The starting design is a 94-residue helical minibinder modelled against a RES domain-containing protein from Nostocales.

Target sequence: MFDELFNNFQNFIISKAQEVLKELEKPLIIPEAAEPFVVIRRFTIADSTITKGGIRTLGETWEVEAYENNTQRFLTNSNDPLRNVILFEVPEPDVQECVLACQFNAKALNTEKSIAVSLGLRRPTESGTMRRTSWGTGVSPTENFHPHKVRAYFKKEANAATIQIGVQFESSGILEIRDIELLQAPVKAQS

Starting design: SRTRRAADEVVRRIERVIDDYMAPDAADIAAALREVSESSTPADRGILYLLFLRVIELLHEVAKNTGSKDPRRARVREGVGAVLEQMAEYNARL

In silico complex, binder last:
């Protein structure tokens, strides 16, 4: 009898796990932009990054490095440490909605895995925690810089959002990134 | 209880990772869940199942907030696998 109750509980947990995997099959939708995009911020090496550690400048380039076992934010067992770097934050635009874009030139070094660059929106929730919605693009290891663009969808809510441009590492490595621009365009009207 | 406090601490650690715009690494999930389960008694079975469920719920919340190519998506997928594996290991010890 108790074994049957816990078997049912186990099956419920498995069912919830399957719901997560199904959720991953339907990523957040970005509506069509009414081009052209307009630049709302250009970042230069004169702009200070939000994260300070592991970032240096080299000419016109930010060099962002993830070190093995540098996971002070986790305070956990870091057999495979995560690294989240926030380069820049920008207040939400003064509109009801828009398509955002971040474009940049980048290359990844000293890694066999792609390094992600993300464009996200961070908002407080009613409970006082923070919600972050983000989109990203992977930067592959290459000898040369290549252009990249990541889009996001902004819709005004009761609590103001902060736009975040970030870098996420799955392992150690170096991202060299330059020519970072934040852009916006209206959502295209349906015809 | 001691096991309940340990389970609550795992949840708080994962919540802090999520608040820092990341998804927890699957190996960290596995290690944290294993630590709680190995220090538990048979009377703690309900606490352990609630812990497994709560971690799944946290991973679901991250999934709901990821768009295409968000690096957290792969971590969420792997994290779900880690929870299910740790639940299976826990059941085998009972």
């Amino acid at each position: 009898m108790f074994d049957e109750l816990f078997n049912n509980f186990q099956n419920f947990i498995i069912s919830k796990a399957q719901e997560v995997l199904k959720e991953l099959e339907k990523p957040l939708i970005i509506p069509e932009a009414a081009e052209p995009f307009v630049v709302i911020r250009r970042f230069t090496i004169a702009d200070s990054t939000i994260t300070k550690g592991g970032i240096r400048t080299l000419g016109e380039t930010w060099e962002v490095e993830a070190y093995e076992n540098n996971t002070q934010r986790f305070l956990t067992n870091s057999n495979d440490p995560l690294r989240n770097v926030i380069l820049f934050e920008v207040p939400e635009p003064d509109v009801q909605e828009c398509v955002l874009a971040c474009q940049f030139n980048a290359k990844a070094l000293n890694t066999e895995k792609s390094i992600a660059v993300s464009l996200g929106l961070r908002r407080p929730t009613e409970s006082g925690t923070m919600r972050r919605t983000s989109w990203g693009t992977g930067v592959s290891p290459t000898e040369n810089f290549h252009p990249h663009k990541v889009r996001a969808y902004f819709k005004k809510e009761a609590n103001a959002a902060t736009i975040q441009i970030g870098v996420q590492f799955e392992s150690s490595g170096i991202l060299e990134i330059r020519d970072i621009e934040l852009l916006q365009a209206p959502v295209k009207a349906q015809s | 209880s001691r096991t309940r406090r340990a389970a609550d601490e795992v949840v708080r650690r994962i919540e802090r990772v999520i608040d820092d715009y990341m998804a927890p690494d699957a190996a960290d999930i596995a290690a944290a869940l294993r630590e709680v389960s190995e220090s538990s008694t048979p009377a703690d079975r309900g606490i352990l199942y609630l812990l497994f469920l709560r971690v799944i719920e946290l991973l679901h919340e991250v999934a709901k907030n990821t768009g295409s190519k968000d690096p957290r998506r792969a971590r969420v997928r792997e994290g779900v696998g880690a929870v299910l594996e740790q639940m299976a290991e826990y059941n085998a010890r009972l």

Binder helices 3 and 4 lie along a target helix, covering target F6, F9, I13, A17, V20 and L24. The loop between them meets a target strand around S134, while the loop after helix 1 sits near target L82 and N84. All structures and binding changes here are computed, and none has been checked by measurement. Each variant is compared with the reference, the best design so far, beginning with this one. Substitutions are always in the binder.

## Variant 1: I56F/R73M

With I56F/R73M, predicted binding drops sharply. In the reference, I56 on helix 3 rests against target K16 and A17, while R73 on helix 4 hydrogen-bonds to the backbone of target L24 and touches target P27. The variant cannot be placed reliably, so its contacts are unknown. Phenylalanine may crowd the helices, and methionine cannot donate that hydrogen bond, but either substitution could be responsible.

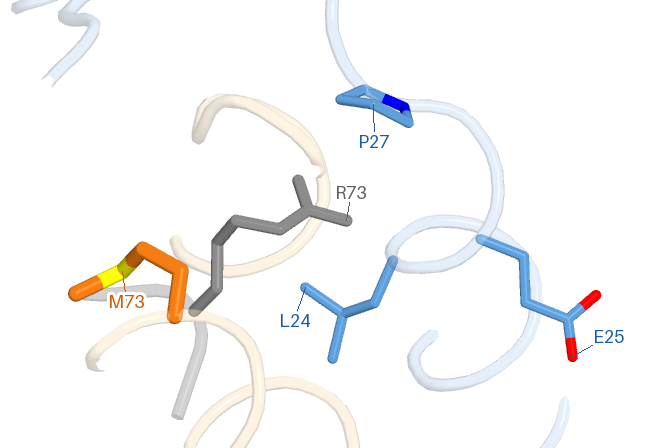
R73M laid onto the reference pose near target L24, E25 and P27, with the old side chain gray, the new one orange and target residues blue. These views use one predicted model apiece and draw its polar contacts as dashes; the description keeps to bonds found in a majority of the models.

## Variant 2: A23Q/D25S

The A23Q/D25S variant is predicted to bind the target better. In the loop after helix 1, binder A23 grazes target L82, and binder D25 sits near the like-charged target D80. Neither replacement makes a lasting contact, though binder Y21 gains a hydrogen bond to target S118. Relief of charge repulsion is a plausible cause, but the two substitutions are not tested separately. Both carry forward into the new reference.

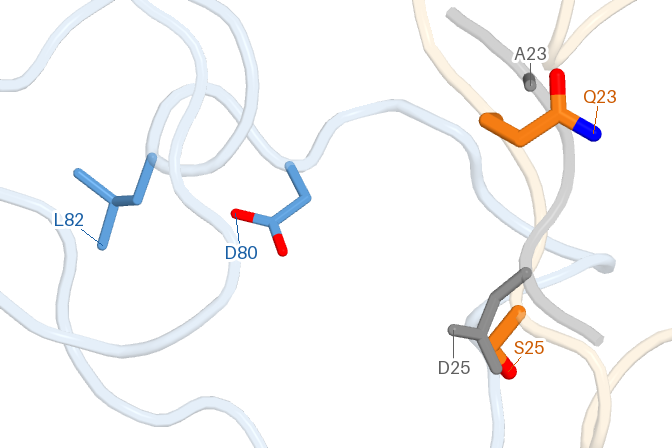
A23Q and D25S with target D80 and L82.

## Variant 3: P24Y/G67M

Swapped into the reference, P24Y/G67M impairs modelled binding. Binder loop position 24 has no consistent target contact as either residue. At position 67, methionine keeps glycine's backbone hydrogen bond with target S134 and adds packing against target L28 and W135. However, binder D20 and Y21 lose contacts with target N84 and S134, respectively. Replacing a proline and a glycine may change the shapes these loops prefer.

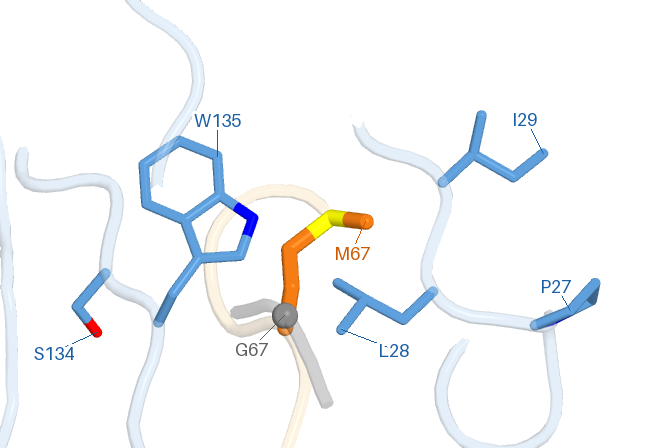
G67M with target P27, L28, S134 and W135.

## Variant 4: N91Y

For N91Y, we'd expect binding on par with the reference's. Near the end of helix 4, N91 hydrogen-bonds to target Q10, whereas tyrosine only skims target N7 and Q10. This suggests that the peripheral hydrogen bond contributes little, as is common when water can supply one instead. The reference keeps N91.

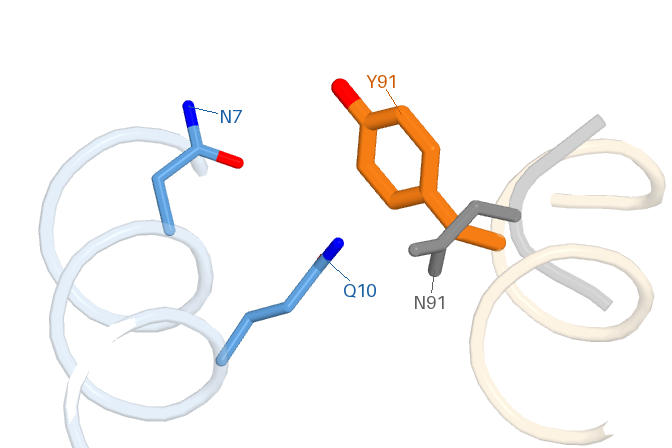
N91Y with target N7 and Q10.

## Variant 5: R45M

With R45M, predicted binding goes down. Arginine and methionine at this helix 3 position both lean on target F6, so that contact does not explain the difference. Charge might: R45 forms a salt bridge with target D3 in the starting model, although that pairing is not seen in the current reference.

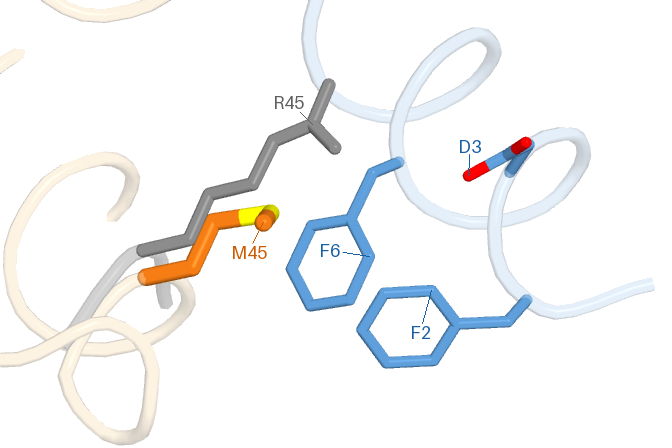
R45M with target F2, D3 and F6.

## Variant 6: Y21D/T66L

The Y21D/T66L variant binds worse in the prediction. Binder Y21 lies against target N84, I86 and R132 and hydrogen-bonds to target S118 and S134. Aspartate retains the backbone bond to target N84 and gains a salt bridge with target R122, but gives up much of the rest. Binder loop position 66 makes only glancing contact before and after. The cost cannot be assigned to either substitution, but a new salt bridge evidently does not guarantee a gain.

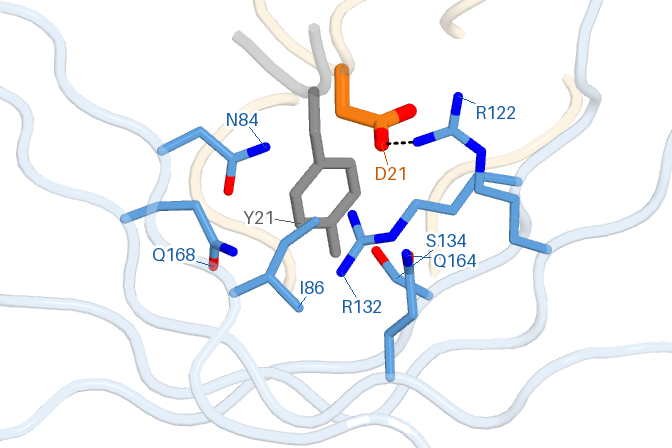
Y21D with target N84, I86, R122, R132 and S134.

## Variant 7: G67M

Introduced alone, G67M impairs predicted binding. The backbone bond to target S134 survives, and methionine reaches target L28, T133 and W135. Meanwhile, binder Y21 trades target S118 and S134 for target Q164, and binder D28 approaches the like-charged target D80. G67M is therefore unfavorable even without P24Y. Glycine may allow a loop geometry that matters more than the added packing.

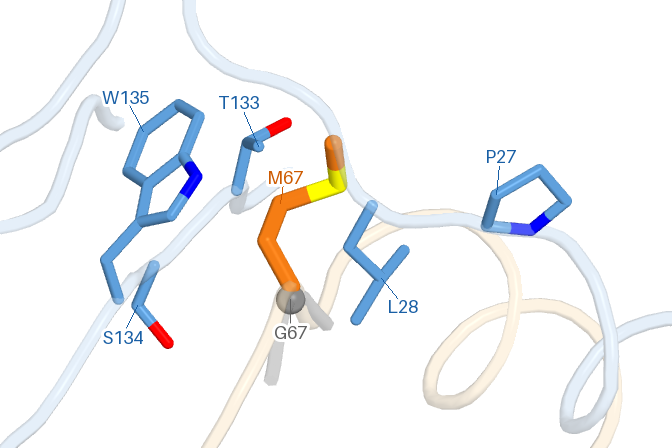
G67M with target L28, T133, S134 and W135.

## Variant 8: R45W/R73P

For R45W/R73P, expected binding is far weaker than the reference's. Binder R45 normally touches target F6, and binder R73 hydrogen-bonds to the backbone of target E23 and L24. No dependable arrangement emerges for the variant. Proline cannot supply those bonds and may distort helix 4, while tryptophan replaces a positive charge with a bulky ring. Their separate effects are unknown.

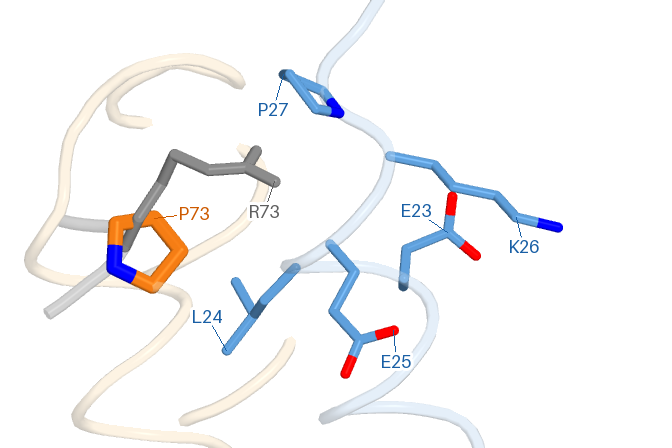
R73P laid onto the reference pose near target E23, L24 and P27.

## Variant 9: I14K/L53P

With I14K/L53P, computed binding falls steeply. Position 14 on helix 1 has no persistent target contact in either model. L53 on helix 3 nestles among target F12, I13 and K16, whereas proline meets target F9 and I13 and the whole binder shifts. Proline probably disrupts this central helix, although lysine could also disturb the binder's own packing.

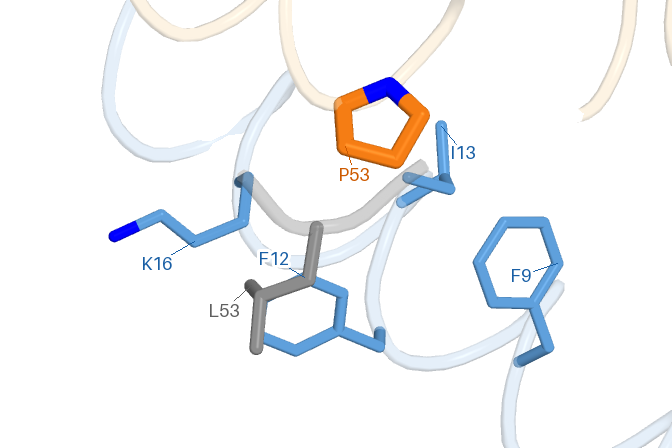
L53P with target F9, F12, I13 and K16.

## Variant 10: D19E/D70P

The D19E/D70P variant is predicted to bind far worse. In the reference, D19 on helix 1 touches target M130 and makes a backbone hydrogen bond to target R132. Binder D70, just before helix 4, hydrogen-bonds to target S134. The variant's placement is too uncertain to read contacts from. Proline is the likelier culprit, since it removes a polar group and constrains the loop, but the milder D19E cannot be excluded.

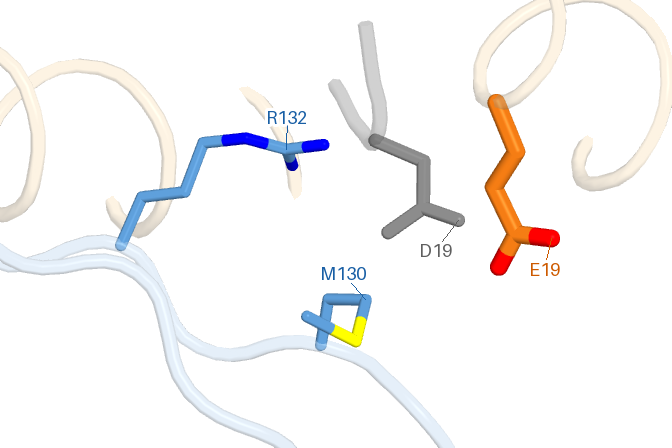
D19E laid onto the reference pose near target M130 and R132.

## Variant 11: Y21G/M22G

Swapped into the reference, Y21G/M22G boosts predicted binding. Binder Y21 has an extensive footprint that includes target N84, I86, S118, R132 and S134, and binder M22 rests on target N84. The glycines merely brush this surface, so the contacts do not explain the gain. Perhaps a smaller, more flexible loop lets the rest of the binder settle with less strain. This variant becomes the reference, retaining A23Q/D25S.

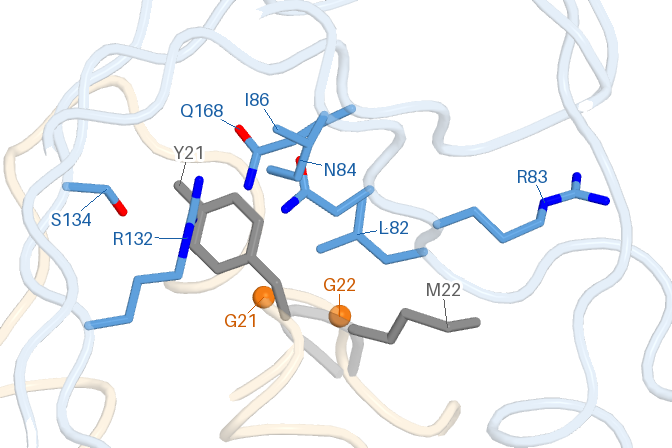
Y21G and M22G with target L82, N84, I86, R132 and S134.

## Variant 12: R16S/D20Y

For R16S/D20Y, we'd expect weaker binding than the reference's. On helix 1, R16 only grazes target T71, and serine makes no lasting contact. Binder D20 has a backbone hydrogen bond to target N84, which gives way to faint contacts between tyrosine and target N84, I86 and R132. The larger ring may displace the helix end, though R16S could contribute too.

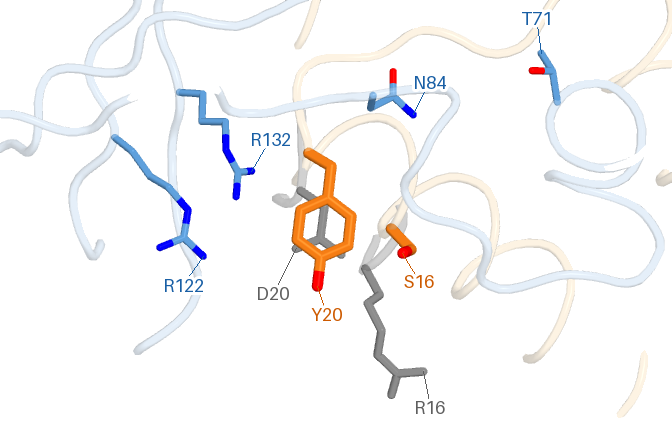
R16S and D20Y with target T71, N84, R122 and R132.

## Variant 13: K69G

With K69G, predicted binding goes up. In the loop between helices 3 and 4, lysine scarcely reaches target G136, and glycine's own contacts are also light. Its binder neighbor S68, however, exchanges packing on target P27 for a backbone-to-backbone hydrogen bond with target G136. Glycine may help the loop align with the target strand. K69G joins the reference.

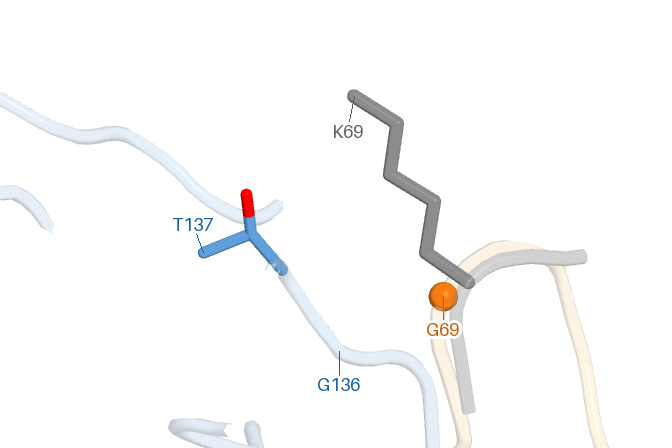
K69G with target G136 and T137.

## Variant 14: I29L/T66L

The I29L/T66L variant is modelled as binding worse. Position 29 on helix 2 has no stable target contact either way. Binder T66 shares a backbone hydrogen bond with target L28, which disappears with leucine, as does the bond between binder S68 and target G136. T66L also appears in the unfavorable Y21D/T66L pair, which suggests that leucine suits this loop poorly without isolating its effect.

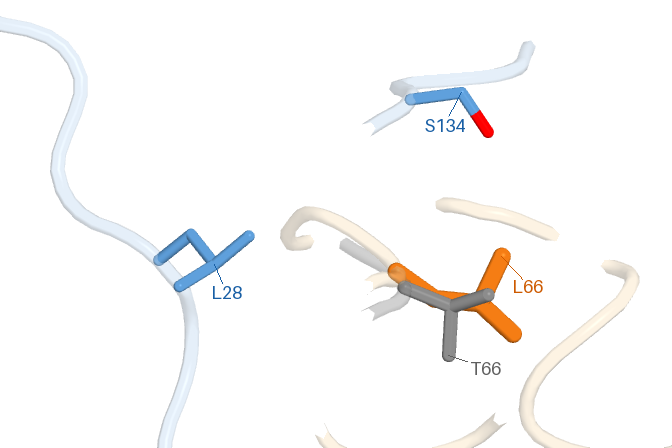
T66L with target L28 and S134.

## Variant 15: R72E

Placed in the reference, R72E severely impairs predicted binding. R72 on helix 4 sits near the positively charged target R132, so charge alone would seem to favor glutamate. Both residues hydrogen-bond to target S134. Yet binder D20, T66 and S68 lose their backbone bonds to target N84, L28 and G136, respectively. Arginine may help organize the surrounding binder loops, a role that would outweigh the local repulsion.

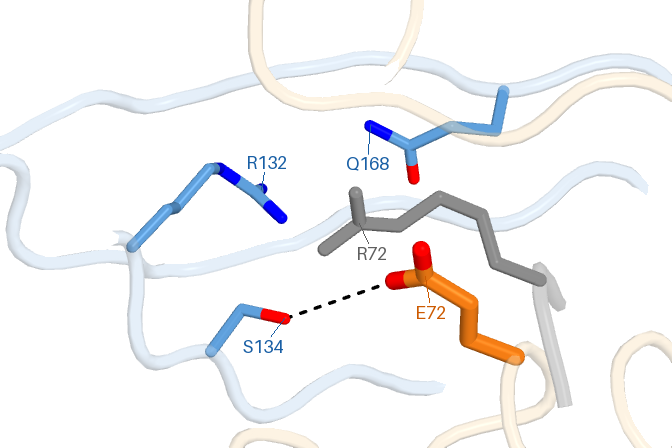
R72E with target R132, S134 and Q168.

## Variant 16: R13N/D19Q

For R13N/D19Q, expected binding roughly matches the reference's. On helix 1, R13 touches target L75, while asparagine touches target F74 instead. Binder D19's backbone bond to target R122 is replaced by glutamine's light contacts with target R122, T129 and M130. These positions may tolerate polar replacements, or the effects may cancel. Neither substitution is kept.

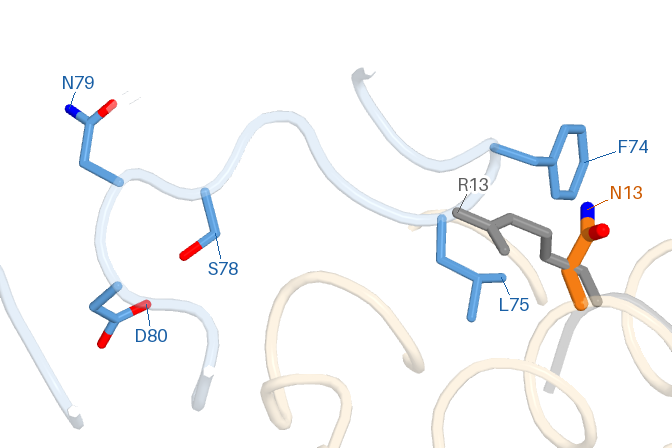
R13N with target F74, L75, S78, N79 and D80.

## The final design and what the target favors

The best design overall is variant 13, which carries Y21G/M22G/A23Q/D25S/K69G. It is predicted to bind far better than the starting design, with a confidently modelled interface.

Final design: SRTRRAADEVVRRIERVIDDGGQPSAADIAAALREVSESSTPADRGILYLLFLRVIELLHEVAKNTGSGDPRRARVREGVGAVLEQMAEYNARL

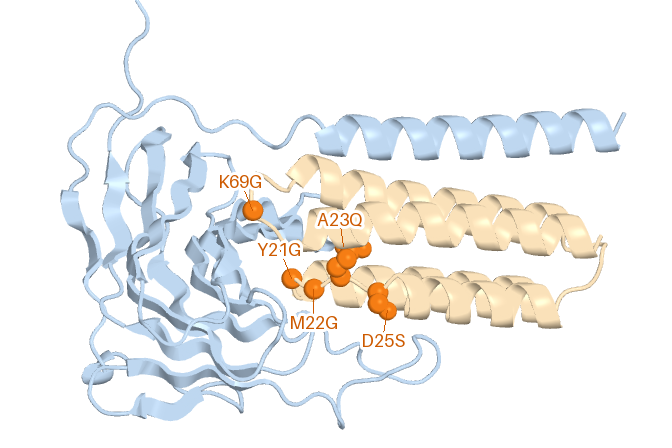
The whole final complex, with the target pale blue, the binder pale orange and side chains that differ from the start as orange spheres.

The predictions favor a largely hydrophobic face against the target helix. Binder Y49, L53 and I56 on helix 3, with V76, V80, L84 and M87 on helix 4, cover the stretch from target F6 to L24, though most of these positions are not varied here. Polar side chains border that face: binder R45 pairs with target D3, binder H60 hydrogen-bonds to target E23, and binder R73 reaches the backbone of target L24.

Along the target strands, the predictions favor backbone fit over side-chain bulk. Binder N65 through S68 make backbone bonds with target S134 and G136 and the nearby target L28. Glycine is preferred at binder positions 67 and 69, arginine at 72 and, less certainly, threonine at 66. In the loop after helix 1, the favored combination is glycine at 21 and 22 with neutral polar residues at 23 and 25, near the acidic target D80.

The predictions argue against methionine at binder position 45 or 67 and against reversing the charge at 72. Paired substitutions also caution against proline at 53, 70 or 73 and aromatic rings at 20 or 56. An added contact is favored only when the surrounding interface can accommodate it.